# Nanobody variants against a bacterial DUF465 protein

The starting design was a 124-residue nanobody (VHH) that sat across helices of its target, a bacterial DUF465 domain-containing protein, using all three CDR loops.

Target sequence: MEKRDLEMIQKYISTDAELKRHMDEHEEYERRLQEFNRRIYLTPDEEIERKRLQKLKLAGRDRIESILAKYRSQEPRGKV

Starting design: QVQLQESGGGLVQPGGSLRLSCAASGMTFKFYVMSWVRQAPGEGREWVSGISLSGSKTDYADSVKGRFTIARDNVKNTLYLLMDSLKSDDTAVYYCAKNFSYNVRSRNLNGVSWGQGTQVTVSS

Predicted structure:
């Protein structure tokens, strides 16, 4: 995620509740994945749960990118 | 489990410089406004500086403006405070803080995650 994308998040997150929700969900998925990734061994059920969280994180990131793409298309670059 | 570990404090003479660091883990560091907060002996916590997600926007308390510089490295997940022209009034424990707000000027400390702090002592 590029510097421009972080700036767009900063600009819109206080007024776009959908963006904020996906950002908060992304943090939660990443936190839970880090708990699994610290461990040497996972049970088969824990491996299934880790893969589920990875898919949710990816889907959530796709939605964030979609929201940011909308904003990129609405903002003229350079403001002539 | 957010973990913030401050370092780089020490004893310095008035007019001296220090560089504080804060290592962050257990969080997607680049997704948060980060701030420095300090607490002098016998006083409440004072907001010092804040920095936007990308680092492109910063703000400072009037007491440190022009002397302190906040920066971040989103690859290393590290927050910095470069302190120049230090005064005795800057003596405090300095804390790195993860902010709830996306406003770099937010001074709301309620619910903010903190490190253990690093001591800065400016002594003649």
């Amino acid at each position: 995620m590029e510097k421009r994308d972080l700036e767009m998040i900063q600009k819109y997150i206080s007024t776009d509740a959908e963006l904020k929700r996906h950002m908060d969900e992304h943090e939660e998925y990443e936190r839970r994945l880090q708990e699994f990734n610290r461990r040497i061994y996972l049970t088969p059920d824990e491996e299934i749960e880790r893969k589920r969280l990875q898919k949710l994180k990816l889907a959530g990131r796709d939605r964030i990118e979609s929201i940011l793409a909308k904003y990129r298309s609405q903002e003229p670059r350079g403001k002539v | 489990q957010v973990q913030l570990q401050e370092s780089g404090g020490g004893l310095v003479q008035p007019g001296g410089s220090l560089r504080l660091s804060c290592a962050a883990s257990g969080m997607t560091f680049k997704f948060y406004v980060m701030s420095w907060v300090r607490q002098a002996p016998g006083e409440g916590r004072e907001w010092v500086s804040g920095i936007s997600l990308s680092g492109s926007k910063t703000d400072y308390a009037d007491s440190v403006k022009g002397r302190f510089t906040i920066a971040r490295d989103n690859v290393k997940n590290t927050l910095y405070l470069l302190m120049d022209s230090l005064k005795s009034d800057d003596t405090a424990v300095y804390y790195c803080a993860k902010n709830f707000s996306y406003n770099v000027r937010s001074r709301n400390l309620n619910g903010v995650s903190w490190g253990q702090g690093t001591q800065v002592t400016v002594s003649s």

Residues are numbered sequentially along each chain, not by an antibody scheme. In the binder's CDR1, F31 rested against target M1, L6, M23 and H26, while T28 and Y32 hydrogen-bonded to target E30 and E27, respectively. CDR2 covered target K3, E7, I9 and Q10. From CDR3, K98 formed a salt bridge with target E27, and Y102 reached target Q10 and I13.

All structures and outcomes here are computed predictions, unverified by experiment. Each variant was built on the best design so far, called the working design, and compared with it.

## 1. Y102W

Tryptophan replaced binder Y102, which lay against target I13 and made a backbone hydrogen bond with Q10. Predicted binding was essentially unchanged, so tyrosine stayed. W102 kept those contacts and added target M23. Elsewhere, binder V2 met target Q34 and binder S56 lost its hydrogen bond to target E7, so gains and losses may have cancelled.

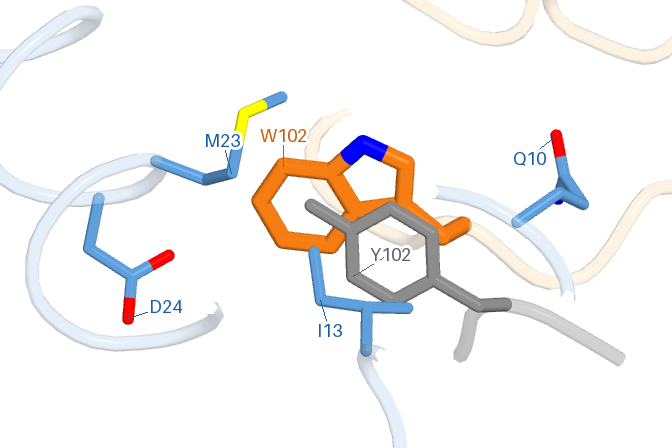
Y102W with target Q10, I13, M23 and D24, showing the old side chain in gray, the new one in orange and target residues in blue. Throughout, dashed lines are the polar contacts of just the one model drawn; the text counts only contacts that most of the models share.

## 2. L53G

In CDR2, L53 leaned on target I9 and shared a backbone hydrogen bond with Q10. With glycine there, the nanobody was predicted to bind far more weakly. No reliable pose emerged. Glycine probably removed useful hydrophobic contact and may also have loosened the loop.

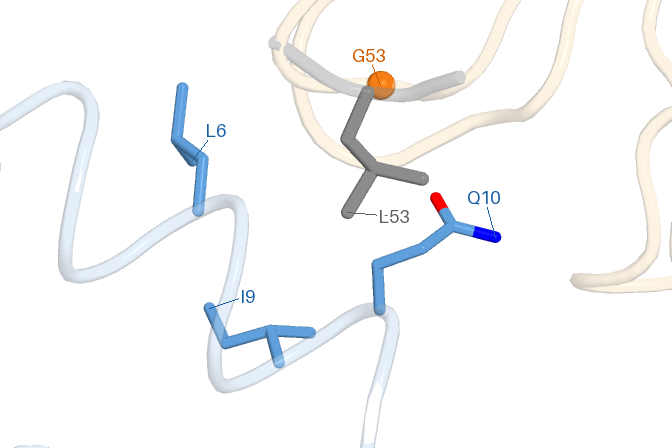
L53G laid onto the earlier design's pose, with target L6, I9 and Q10.

## 3. Y32K

Binder Y32, which touched target E27 and hydrogen-bonded to it, became lysine. The mutation was computed to be favorable and entered the working design. K32 still lay against E27, though without the hydrogen bond. The contacts do not explain the gain well, but this acidic patch may suit a polar side chain less bulky than tyrosine.

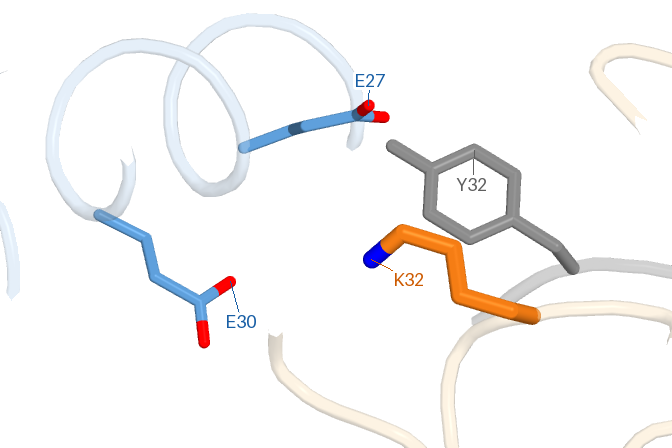
Y32K beside target E27 and E30.

## 4. T28N

Asparagine took the place of binder T28, which in the working design touched target H26 and held E30 through backbone and side-chain hydrogen bonds. The modelled interaction got much weaker. N28 only grazed those residues, suggesting that its amide could not reproduce the geometry of threonine's hydroxyl and methyl groups.

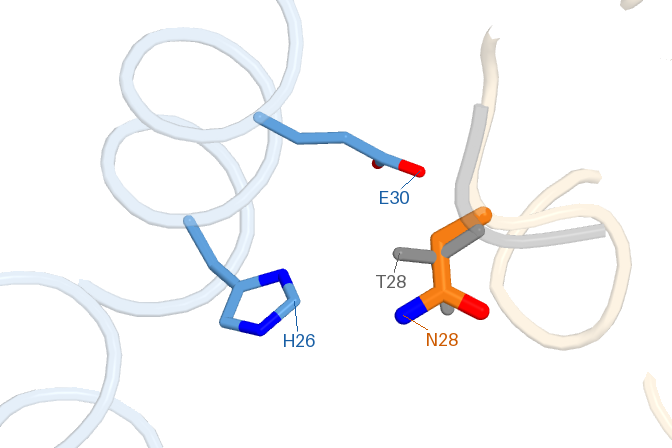
T28N with target H26 and E30.

## 5. L53G

L53G was tried again, now alongside K32, removing the leucine that contacted target I9 and made a backbone hydrogen bond with Q10. It was again predicted to be severely damaging. The binder could not be placed with confidence, so leucine appeared to matter in either background.

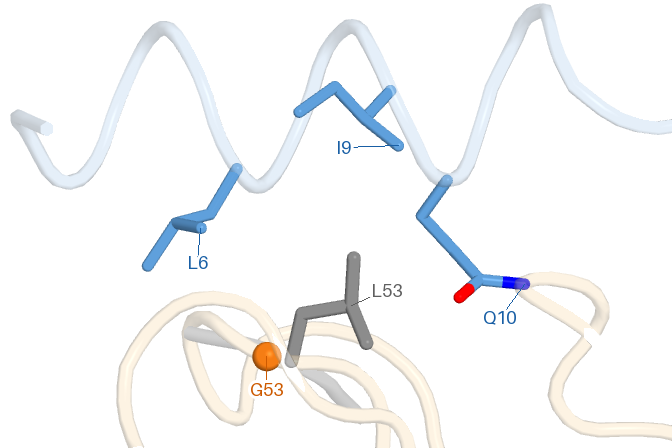
L53G near target L6, I9 and Q10.

## 6. T28K

Binder T28, the partner of target H26 and E30, was changed to lysine. This variant was predicted to bind much more weakly. Despite its complementary charge, K28 scarcely reached E30, and binder F31 lost contact with target H26. A long, flexible side chain was apparently no substitute for short, well-placed hydrogen bonds.

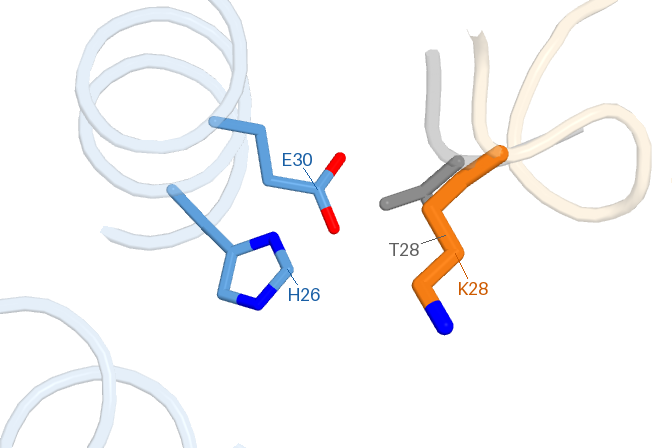
T28K alongside target H26 and E30.

## 7. S52R

Arginine was substituted for S52, a CDR2 residue nestled against target Q10. The change was computed to be highly unfavorable. There was no dependable pose to inspect, but arginine may have been too large for the space beside the target helix.

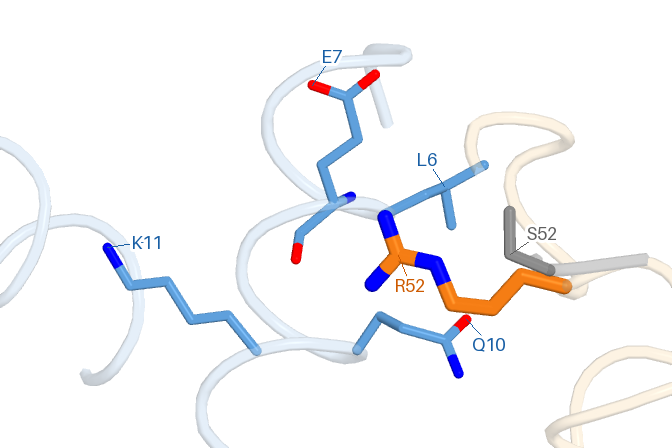
S52R laid onto the earlier design's pose, with target L6, E7, Q10 and K11.

## 8. K32N

Binder K32, resting on target E27, became asparagine. The mutation was predicted to be tolerated without any clear gain, and lysine was retained. N32 only brushed E27, and binder T28 lost its side-chain hydrogen bond to target E30. Since a neutral residue did about as well, positive charge was probably not the main benefit of Y32K.

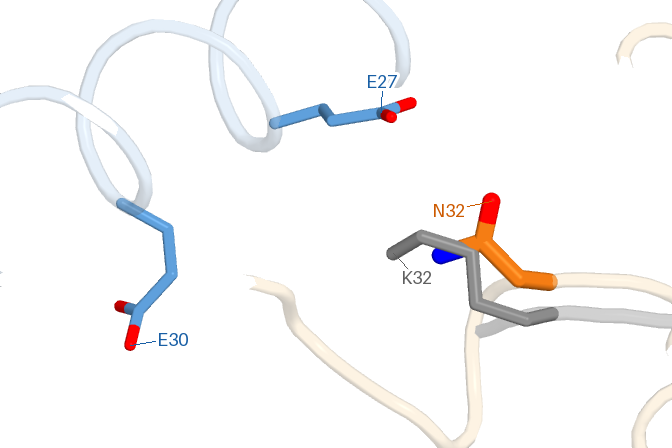
K32N with target E27 and E30.

## 9. M27R

In CDR1, M27 had only marginal contact with target E30 and was replaced by arginine. The modelled interaction got weaker. R27 lay near target K57, where like charges may have repelled. Binder T28 also traded its side-chain hydrogen bond with target E30 for simple packing. New contact between binder F31 and target I9 seemingly did not compensate.

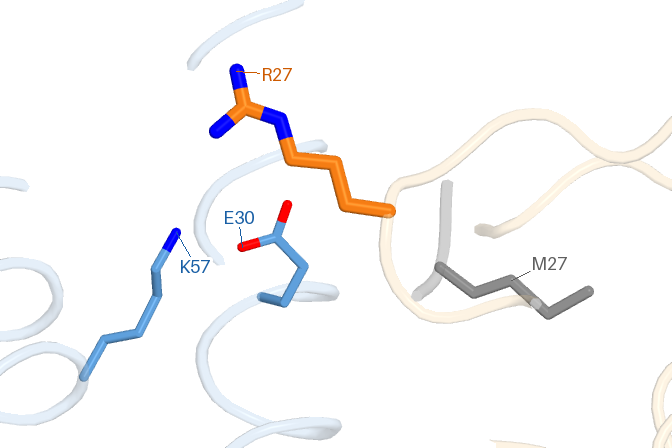
M27R with target E30 and K57, the old binder laid onto the new pose.

## 10. S56H

Histidine replaced binder S56, which hydrogen-bonded to target E7. Computed binding stayed about level, and the working design kept serine. H56 lay against target E7 and Q10, so added surface contact may have offset the lost hydrogen bond.

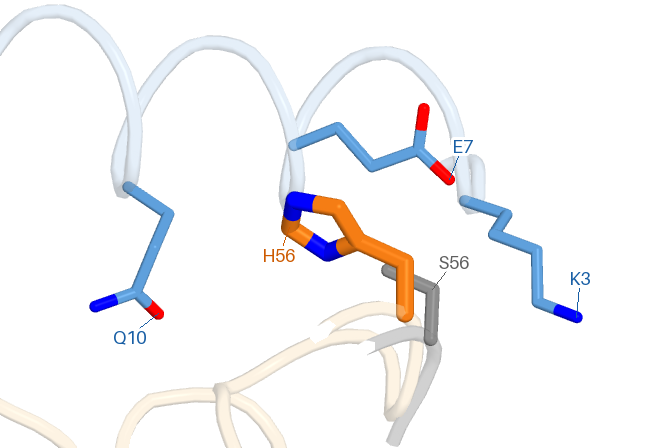
S56H beside target K3, E7 and Q10.

## 11. S52H

Binder S52, next to target Q10, was mutated to histidine. Far weaker binding was predicted, and the complex had no well-defined arrangement. Histidine is shorter than arginine and mostly neutral, which made bulk a likelier shared problem than charge.

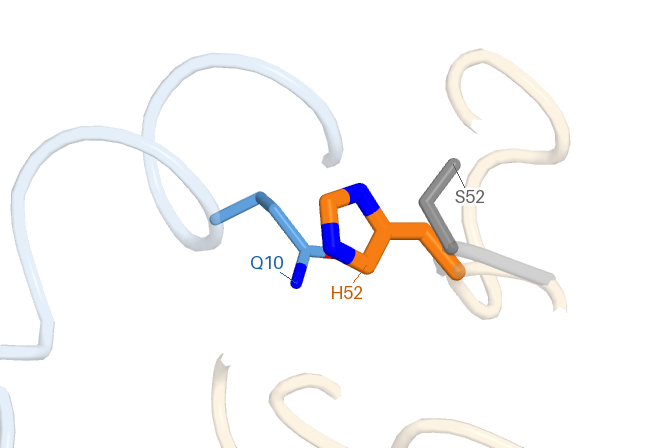
S52H laid onto the earlier design's pose, with target Q10.

## 12. S52L

Leucine put a hydrophobic side chain where binder S52 had touched target Q10. It was predicted to be very damaging, again leaving no trustworthy pose. Charged, aromatic and aliphatic replacements had fared alike, suggesting a need for serine's small size or possibly its hydroxyl.

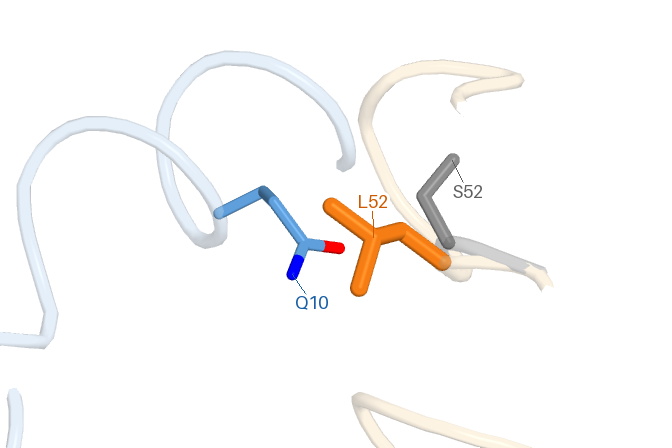
S52L and target Q10, with the variant laid onto the earlier design's pose.

## 13. G26S

G26 in CDR1, which just skimmed target Q34, became serine. This was computed to be unfavorable. S26 made only faint contact with target E30. Binder T28 and F31 gained packing with target E30 and I9, respectively, but binder S52 lost target Q10. Adding a side chain may have altered the loop and shifted how the binder sat.

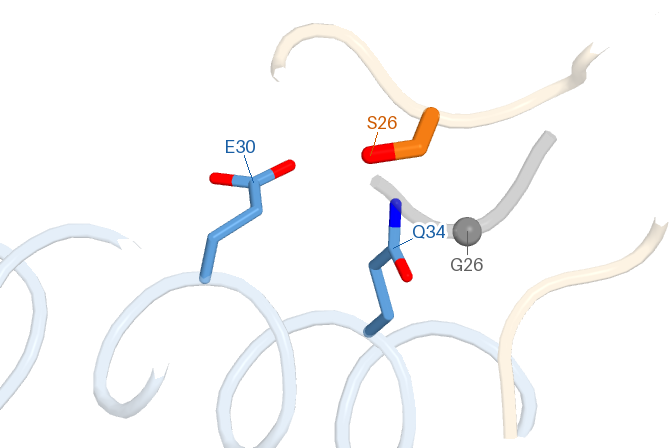
G26S with target E30 and Q34.

## 14. G26A

Alanine added a methyl group to binder G26, at the fringe of target Q34. The modelled interaction became far weaker. A26 found no lasting target contact, binder T28 lost its side-chain hydrogen bond to target E30, and binder K30 left target L6. Alanine cost more than the larger serine, so backbone shape seemed a likelier cause than size alone.

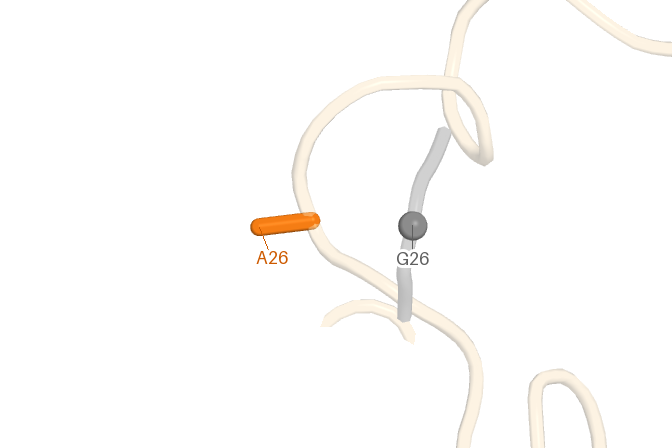
G26A with the old binder laid onto the new pose and no target residue close enough to draw.

## 15. G26P

Proline was placed at binder G26, whose contact with target Q34 was slight. The variant was predicted to bind much more weakly, and its position on the target was uncertain. Proline restricts the backbone, which fit the idea that this loop relied on a conformation most accessible to glycine.

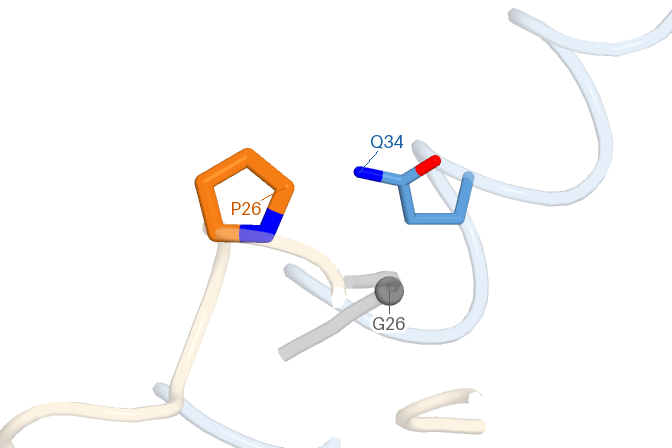
G26P laid onto the earlier design's pose, with target Q34.

## 16. Y102W

Y102W was repeated with K32 present, where binder Y102 touched target I13 and M23 and made a backbone hydrogen bond with Q10. This time it was predicted to be advantageous, and it was carried forward. W102 preserved those contacts, reached target E27 and hydrogen-bonded to D24, while binder G26 gained a backbone hydrogen bond to target Q34.

The indole's broad surface and NH donor plausibly suited this mix of hydrophobic and acidic residues. Because the same mutation had been neutral alongside binder Y32, its benefit appeared to depend on position 32.

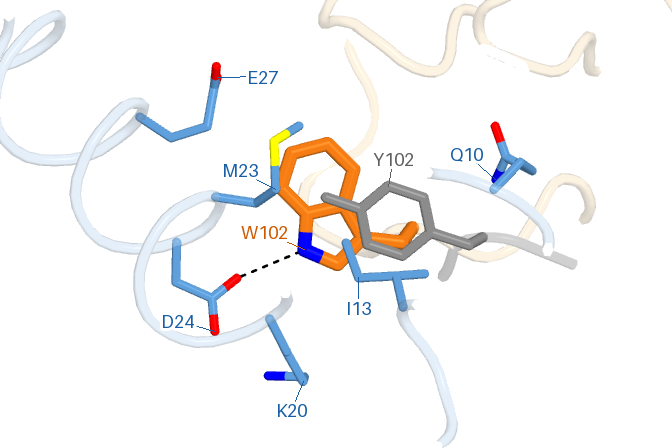
Y102W among target Q10, I13, K20, M23, D24 and E27.

## The final design

The best design overall was Y32K/Y102W. It was predicted to bind far more tightly than the start, although confidence in its modelled interface was moderate.

Final sequence: QVQLQESGGGLVQPGGSLRLSCAASGMTFKFKVMSWVRQAPGEGREWVSGISLSGSKTDYADSVKGRFTIARDNVKNTLYLLMDSLKSDDTAVYYCAKNFSWNVRSRNLNGVSWGQGTQVTVSS

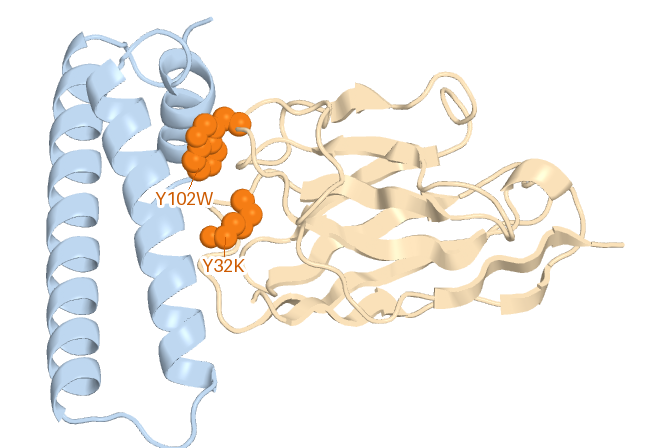
The whole final complex, with the target pale blue, the binder pale orange and the Y32K/Y102W side chains as orange spheres.

## What this target wants from a binder

The predictions favor hydrophobic contact on the target helices, combined with polar partners for their acidic residues. Binder L53 covered target I9, and W102 spanned target I13 and M23 while bonding to D24. Binder F31 lay across target M1, L6, M23, H26 and R61, though it was never varied.

At target E27 and E30, the favored arrangement paired the short hydrogen-bonding side chain of binder T28 with a nonaromatic polar residue at binder position 32. In the final model, K32 formed salt bridges with both glutamates and binder K98 with E27, although asparagine had matched lysine at position 32 before W102 was added. Binder position 56 accepted serine or histidine.

The predictions also favor keeping a small serine at binder position 52 and glycine at 26. They argue against stripping the side chain from binder L53, replacing T28 with asparagine or lysine, or putting arginine at binder position 27, close to the positive charge of target K57.